The target is a HIT domain-containing protein from Pseudomonadota.

Target sequence: MFKLDPRLDNDTHFIMAFPLCDALLMNDARYPWVILVPRKTGLTEIYQLTEQEQQQLTLESNTVAQKMAELVSADKMNVAALGNVVSQLHIHHVARYIGDATWPDPVWGKGDAVPYSEEEYEAVIIQLKQVLSELEQNGNNFTL

Starting minibinder sequence: MDYEEPVDSLREFVVVVFFKEGLKNKSKEKQDKIFKAYYNFYKKKGNEFLAELVLSVFKKIRGL

This is the structural model for those sequences.
Amino acid sequence: MFKLDPRLDNDTHFIMAFPLCDALLMNDARYPWVILVPRKTGLTEIYQLTEQEQQQLTLESNTVAQKMAELVSADKMNVAALGNVVSQLHIHHVARYIGDATWPDPVWGKGDAVPYSEEEYEAVIIQLKQVLSELEQNGNNFTL
Amino acid sequence: MDYEEPVDSLREFVVVVFFKEGLKNKSKEKQDKIFKAYYNFYKKKGNEFLAELVLSVFKKIRGL
Repeated sequence: MFKLDPRLDNDTHFIMAFPLCDALLMNDARYPWVILVPRKTGLTEIYQLTEQEQQQLTLESNTVAQKMAELVSADKMNVAALGNVVSQLHIHHVARYIGDATWPDPVWGKGDAVPYSEEEYEAVIIQLKQVLSELEQNGNNFTL
Repeated sequence: MDYEEPVDSLREFVVVVFFKEGLKNKSKEKQDKIFKAYYNFYKKKGNEFLAELVLSVFKKIRGL
């Protein structure tokens, strides 16, 4: 059975399910930051997916990046899979502005996370769900 | 939440999301008023980056 790593679960808010991935909002209000986690047990690397699953992951990741950039009027998207601390495969999508707190450096390991207030994350999640609705999982899994 | 008034937040993307929500389904005249409220609020707080971000977003939305 697929189970989200407890550290990812603790550090995020659930947004919605896509055919392959769960979409999570990182609880760090410094950046618009969405994580995709493919719902495959034991998955630690992209190359462990079938070609069809990799194509689906690419579709979901690209849609997230594009819709996020449009929603927040980002200057750039940073997309990365790291995994040195949490080995369960998870793909970061971070929207960046030229001149933001860590520009031009990546956000990893820089400063302390700033949790959303309740009002902030509720509003952000509502907007993310609206712009990502075309990917919404309607009871079907991408596991064939 | 009243998105027509500026949010007292220094988090750039939250400001952008709230501002865009405030502009939805408003006349151009009302949008101008909302924009000025947001822009002037961040200018008054000395946050040039946020003020310029709000301006940039507004220009894109209005096609200016």

All structures and changes in binding described here are computed predictions, not measurements.

Round 1 takes the starting design as the reference and puts methionine in place of Phe13 and isoleucine in place of Val16, both in the binder's first helix. Phe13 lies among the target's Ala29, Tyr31, Pro32, Val72, Tyr97, Tyr116 and Val124, and Val16 also touches Val72. For this pair, predicted binding is lower. The variant cannot be placed reliably on the target, so there are no new contacts to explain the loss.

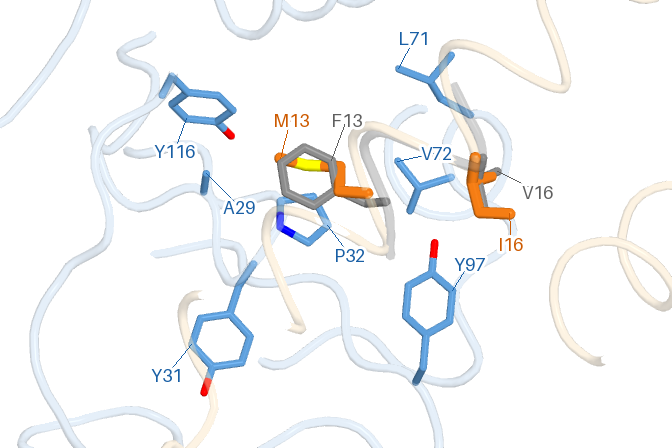
Methionine in place of Phe13 and isoleucine in place of Val16, overlaid on the earlier pose, with old side chains in gray, new ones in orange and target residues, including Pro32, Val72 and Tyr97, in blue. Throughout, dashed lines are the polar contacts of just the one model drawn; the text counts only contacts that most of the models share.

Round 2 tries methionine in place of Phe13 alone, in the same largely hydrophobic pocket. The model says this weakens the interface. Again the pose is uncertain, but a flexible chain plausibly fills the pocket less well than a flat, rigid ring. The starting design remains the reference.

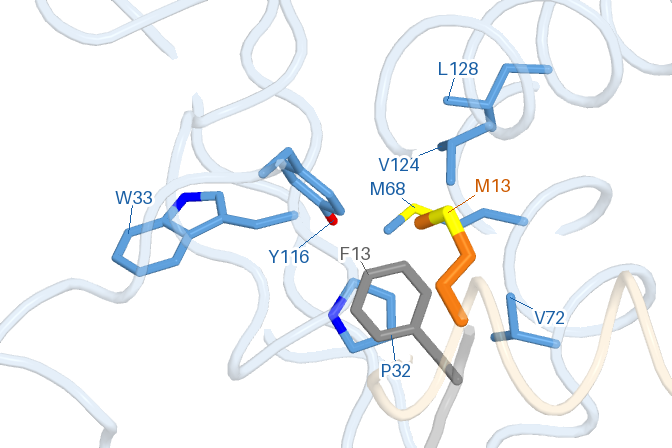
Methionine in place of Phe13, with the target's Pro32, Val72, Tyr116 and Val124.

Round 3 puts proline in place of Glu12, which begins the first helix and rests against the target's Tyr97. Engineered into the reference, the substitution tightens predicted binding, and it is carried forward. Proline keeps the Tyr97 contact, while neighboring Phe13 trades the target's Ala29, Tyr31 and Tyr97 for Leu71 and Leu128. Proline's restricted backbone suits the start of a helix, and it may help settle the adjacent ring among these aliphatic side chains.

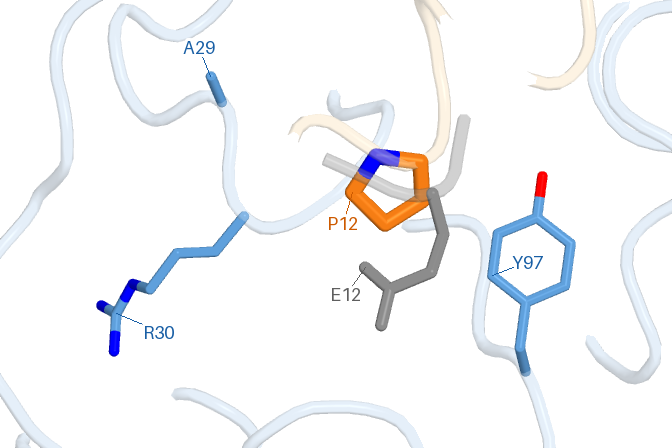
Proline in place of Glu12, with the target's Ala29, Arg30 and Tyr97.

Round 4 puts arginine in place of Val14 and tyrosine in place of Val16. These first-helix valines touch the target's Glu120 and Val72, respectively. As a result of the pair, predicted affinity decreases. Arg14 hydrogen-bonds to the target's Gln127, while Tyr16 only grazes its Leu71. Despite some new packing by binder residues 12 and 13, Phe18 leaves the target's Ala123, and Lys20 loses its bonds to the target backbone at Glu70 and Leu71. The larger side chains may displace that end of the helix.

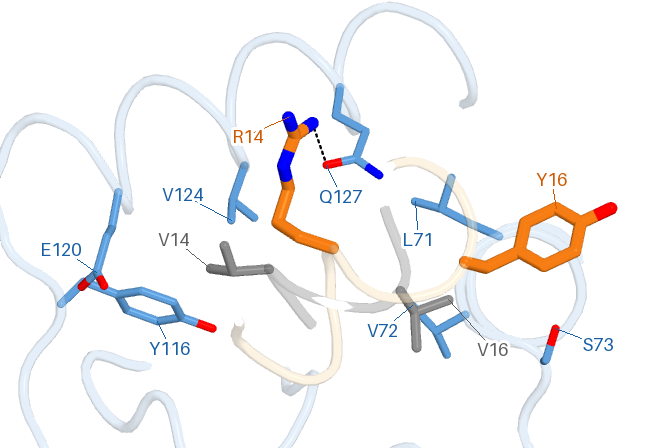
Arginine in place of Val14 and tyrosine in place of Val16, with the target's Leu71, Val72, Glu120 and Gln127.

Round 5 changes the loop before the first helix, with threonine in place of Leu10 and serine in place of Arg11. Leu10 has no lasting contact, while Arg11 touches the target's Ala29 and forms a salt bridge with its Glu120. For these substitutions, predicted binding is much higher, and both join Pro12 in the reference. Ser11 still touches Ala29 and now hydrogen-bonds to its backbone, and Phe13 reaches the target's Leu25. Thr10 makes no stable contact. A short backbone bond may seat the loop better than a long, flexible salt bridge, although neither substitution is tested alone.

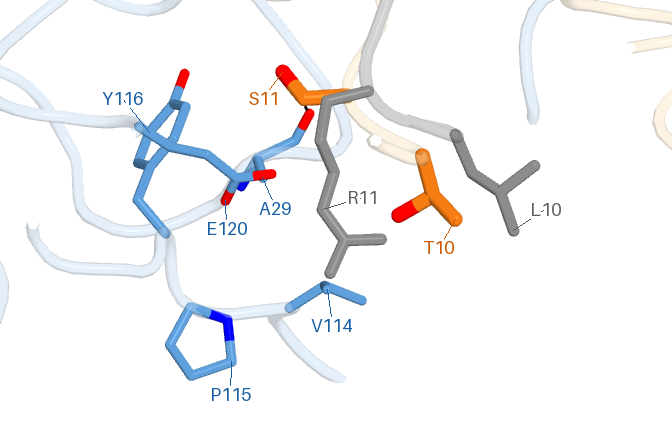
Threonine in place of Leu10 and serine in place of Arg11, with the target's Ala29, Val114 and Glu120.

Round 6 puts valine in place of Ser11, the partner of the target's Ala29, and tyrosine in place of Val17, which meets the target's Leu71 and Gln127 from the first helix. The model says the pair greatly weakens the interface. Val11 touches the target's Ala29, Tyr116 and Glu120 but lacks the backbone bond, and Tyr17 adds a hydrogen bond to Gln127. The binder's Ser9 loses its bond to Glu120, and Pro12 leaves the target's Arg30 and Tyr97. A disturbed loop probably costs more than the new contacts return.

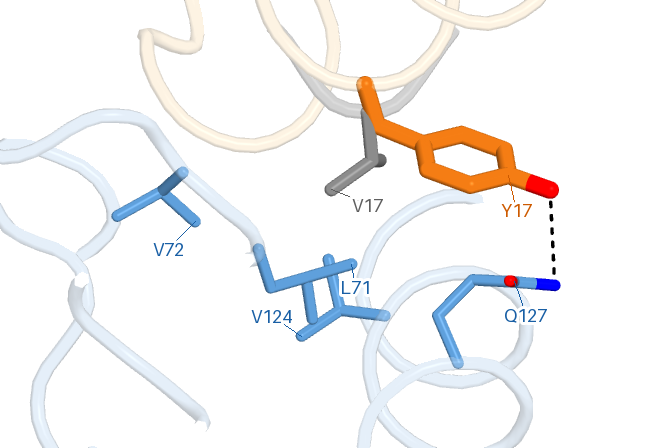
Tyrosine in place of Val17, with the target's Leu71, Val72, Val124 and Gln127.

Round 7 combines methionine in place of Phe13 with phenylalanine in place of Val16. In the reference, Phe13 is now surrounded by the target's Leu25, Pro32, Leu71, Val72, Val124 and Leu128, and Val16 leans on Val72. Built into that design, the substitutions sharply loosen predicted binding. On the target, Met13 gains Tyr116 but loses Leu25, Leu71 and Val72, while Phe16 adds Tyr97. The binder's Ser9, Pro12 and Val17 also lose contacts. A ring at position 16 apparently cannot make up for one missing from the pocket.

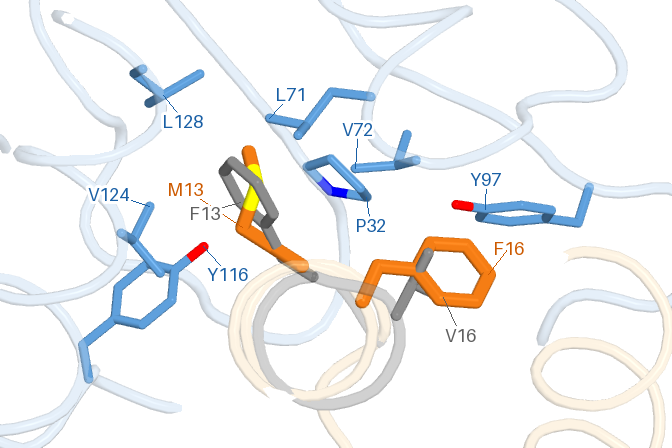
Methionine in place of Phe13 and phenylalanine in place of Val16, with the target's Pro32, Val72, Tyr97 and Val124.

Round 8 puts tryptophan in place of Tyr38, a second-helix residue with no persistent target contact. With this substitution, predicted affinity holds about level, and the reference keeps tyrosine. Tryptophan does not engage the target either, which probably explains the indifference.

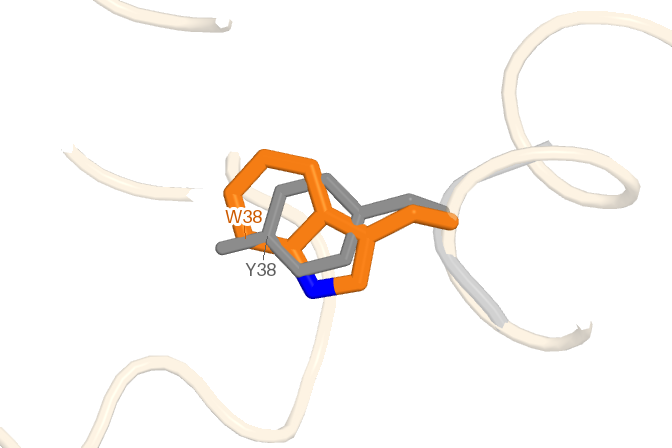
Tryptophan in place of Tyr38, with no target residue near enough to show.

Round 9 puts tyrosine in place of Ser11, which bonds to the target's Ala29, and leucine in place of Phe13 in the pocket. For this combination, predicted binding is far lower. Tyr11 lies against the target's Ala29, Arg30 and Val114 without the backbone bond, and Leu13 reaches only Pro32 and Val124 of the pocket. The binder's Val17 and Phe18 find new contacts as Ser9 and Pro12 lose old ones, suggesting that the helix shifts when both anchors change.

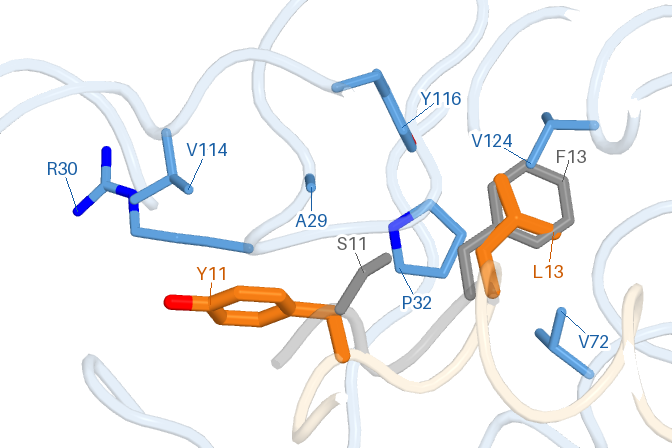
Tyrosine in place of Ser11 and leucine in place of Phe13, with the target's Ala29, Arg30, Pro32 and Val124.

Round 10 puts isoleucine in place of Val17 and arginine in place of Lys20, both in the first helix. Val17 touches the target's Leu71 and Gln127, while Lys20 hydrogen-bonds to its Ser73 and to the backbone of Glu70 and Leu71. The model says these conservative substitutions weaken the interface severely. Ile17 adds the target's Val124, but Arg20 retains only the Leu71 bond. Lysine's compact ammonium group may fit this cluster of acceptors better than a flat guanidinium, though crowding by isoleucine could also contribute.

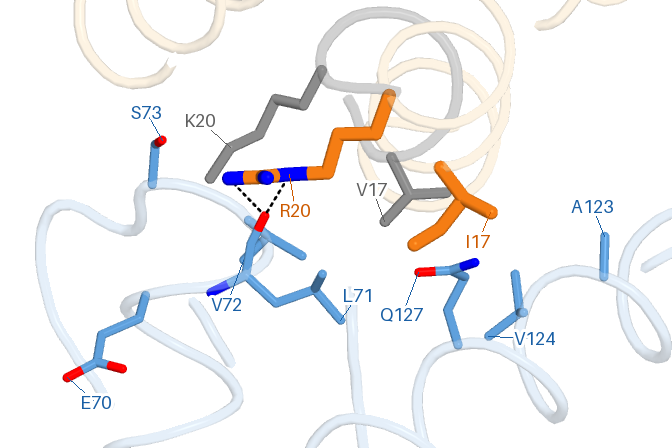
Isoleucine in place of Val17 and arginine in place of Lys20, with the target's Glu70, Leu71, Ser73 and Gln127.

Round 11 puts threonine in place of both Ser9, a loop residue hydrogen-bonded to the target's Glu120, and Phe13 in the pocket. Engineered into the reference, the pair loosens predicted binding. Thr9 only brushes Glu120. Thr13 bonds to the target backbone at Tyr31 and touches Pro32, Tyr116 and Val124, but no longer reaches the pocket's leucines. The new polar contact seems insufficient to repay the losses.

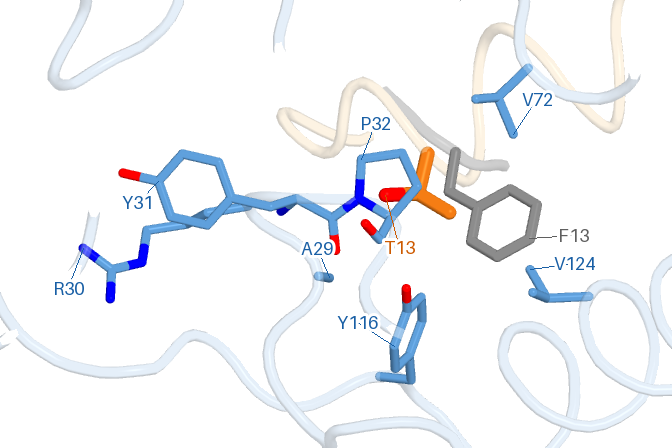
Threonine in place of Phe13, with the target's Tyr31, Pro32, Tyr116 and Val124.

Round 12 puts tyrosine in place of Met1, at the binder's amino terminus, which makes only glancing contact with the target's Glu119. After this substitution, predicted affinity is essentially steady, and the reference is unchanged. Tyrosine's contact is just as faint, so the position probably contributes little.

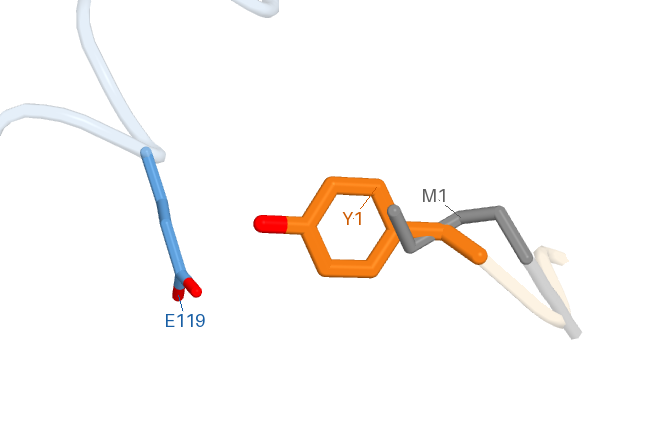
Tyrosine in place of Met1, with the target's Glu119.

Round 13 puts tyrosine in place of Phe13 in the pocket and threonine in place of Leu53, which rests on the target's Tyr97 from the third helix. For this pair, predicted binding is much lower. Tyr13 keeps most pocket contacts, exchanging Leu71 for Tyr116, and Thr53 still touches Tyr97, so the contacts explain little. Burying a hydroxyl among hydrophobic residues may be costly, as may covering Tyr97 with a smaller, more polar side chain.

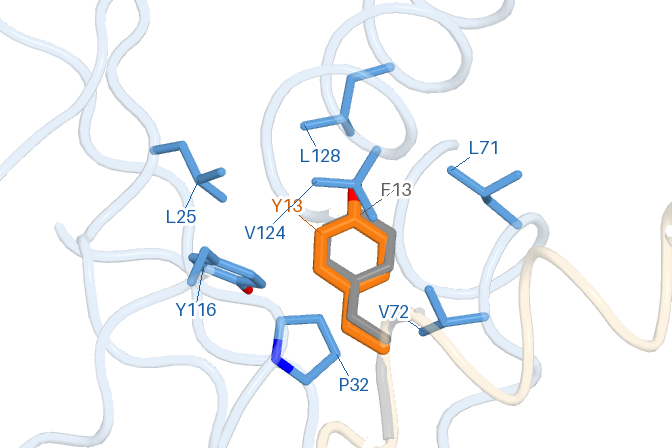
Tyrosine in place of Phe13, with the target's Leu25, Pro32, Val72 and Leu128.

Round 14 again has tyrosine in place of Phe13, now with alanine in place of Phe49, a third-helix residue lying across the target's Tyr97, Gly99 and Asp100. The model says the interface becomes far weaker. Tyr13 misses the target's Leu25 and Leu71, Ala49 has no lasting contact, and the binder's Pro12 leaves Tyr97. Poorer packing at both sites is the likely cause, but their shares cannot be separated.

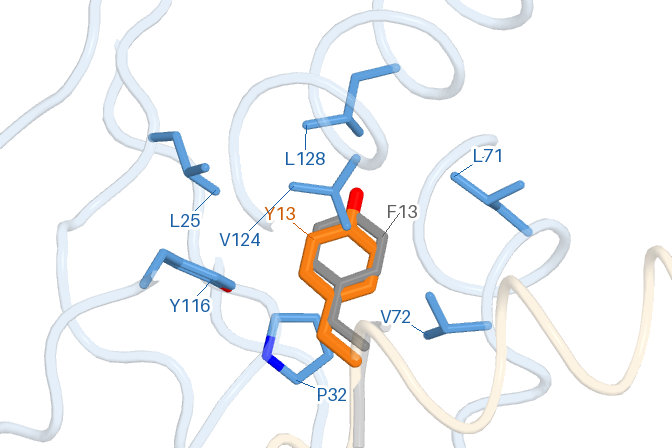
Tyrosine in place of Phe13, with the target's Leu25, Leu71, Val72 and Val124.

Round 15 puts isoleucine in place of the pocket residue Phe13 and phenylalanine in place of Glu52, which sits in the third helix without engaging the target. Introduced into the reference, they greatly loosen predicted binding. Ile13 gains the target's Tyr116 but loses Leu25, Leu71 and Leu128, and Phe52 finds no steady partner. The binder's Ser9, Pro12 and Val16 also lose contacts. An underfilled pocket is the likelier explanation, though an effect of Phe52 is not excluded.

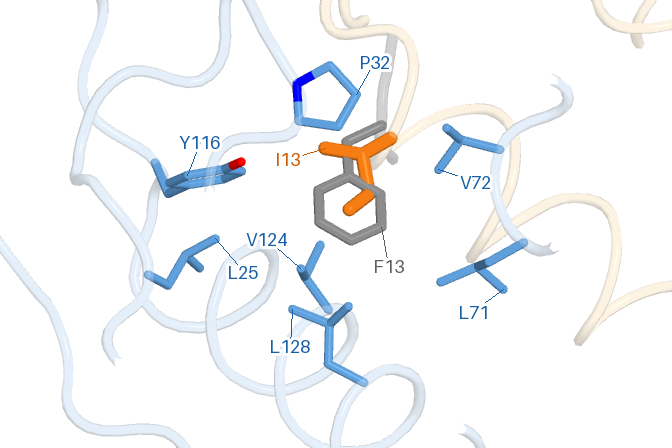
Isoleucine in place of Phe13, with the target's Leu25, Pro32, Tyr116 and Leu128.

Round 16 puts glutamate in place of Leu53, the third-helix residue resting on the target's Tyr97. As a result, predicted affinity decreases, and leucine stays. Glu53 still touches Tyr97 but brings a negative charge close to the target's Asp75, and the binder's Lys60 loses its bond to the target backbone at Ser73. Repulsion is a likely contributor, and a preference for a nonpolar residue here would also fit the threonine variant.

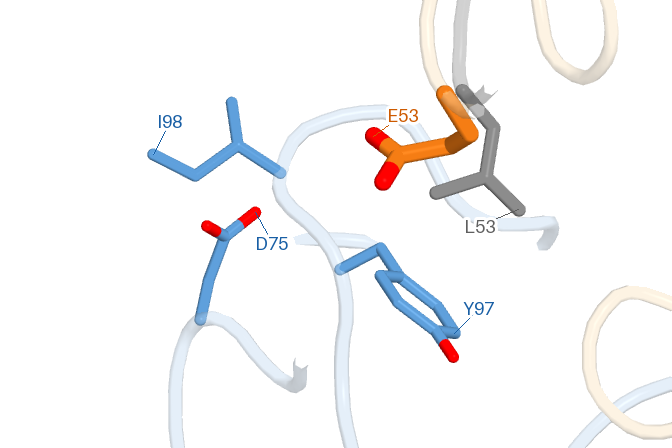
Glutamate in place of Leu53, with the target's Asp75, Tyr97 and Ile98.

The best design overall is the reference from round 5, which carries Thr10, Ser11 and Pro12. It is predicted to bind far better than the starting design, and its interface is modelled with confidence.

Final sequence: MDYEEPVDSTSPFVVVVFFKEGLKNKSKEKQDKIFKAYYNFYKKKGNEFLAELVLSVFKKIRGL

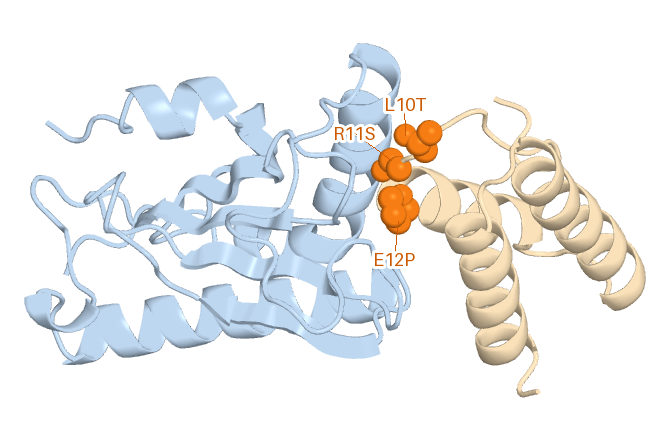
The whole final complex, with the target in pale blue, the binder in pale orange and the side chains that differ from the start as orange spheres.

The predictions favor an interface centered on phenylalanine at binder position 13, in the target pocket formed by Leu25, Pro32, Leu71, Val72, Val124 and Leu128. Every variant replacing it fares worse, although only methionine is tested alone. Ahead of it, they favor proline at 12 and small hydrogen-bonding residues in the loop, with Ser11 on the target's Ala29 backbone and Ser9 on its Glu120. Along the first helix, the favored design has compact valines at 14, 16 and 17, Phe18 against the target's Ala123, and Lys20 bonded to its Glu70, Leu71 and Ser73. From the third helix, hydrophobic Phe49 and Leu53 cover the target's Tyr97, and Lys60 pairs with its Asp75.

The predictions disfavor a negative charge near the target's Asp75. On evidence mostly from paired substitutions, they also disfavor smaller or hydroxyl-bearing residues at binder position 13, added bulk at 11, 14, 16 or 17, arginine at 20 and alanine at 49. Positions 1 and 38 tolerate the aromatic residues tried, with no predicted gain.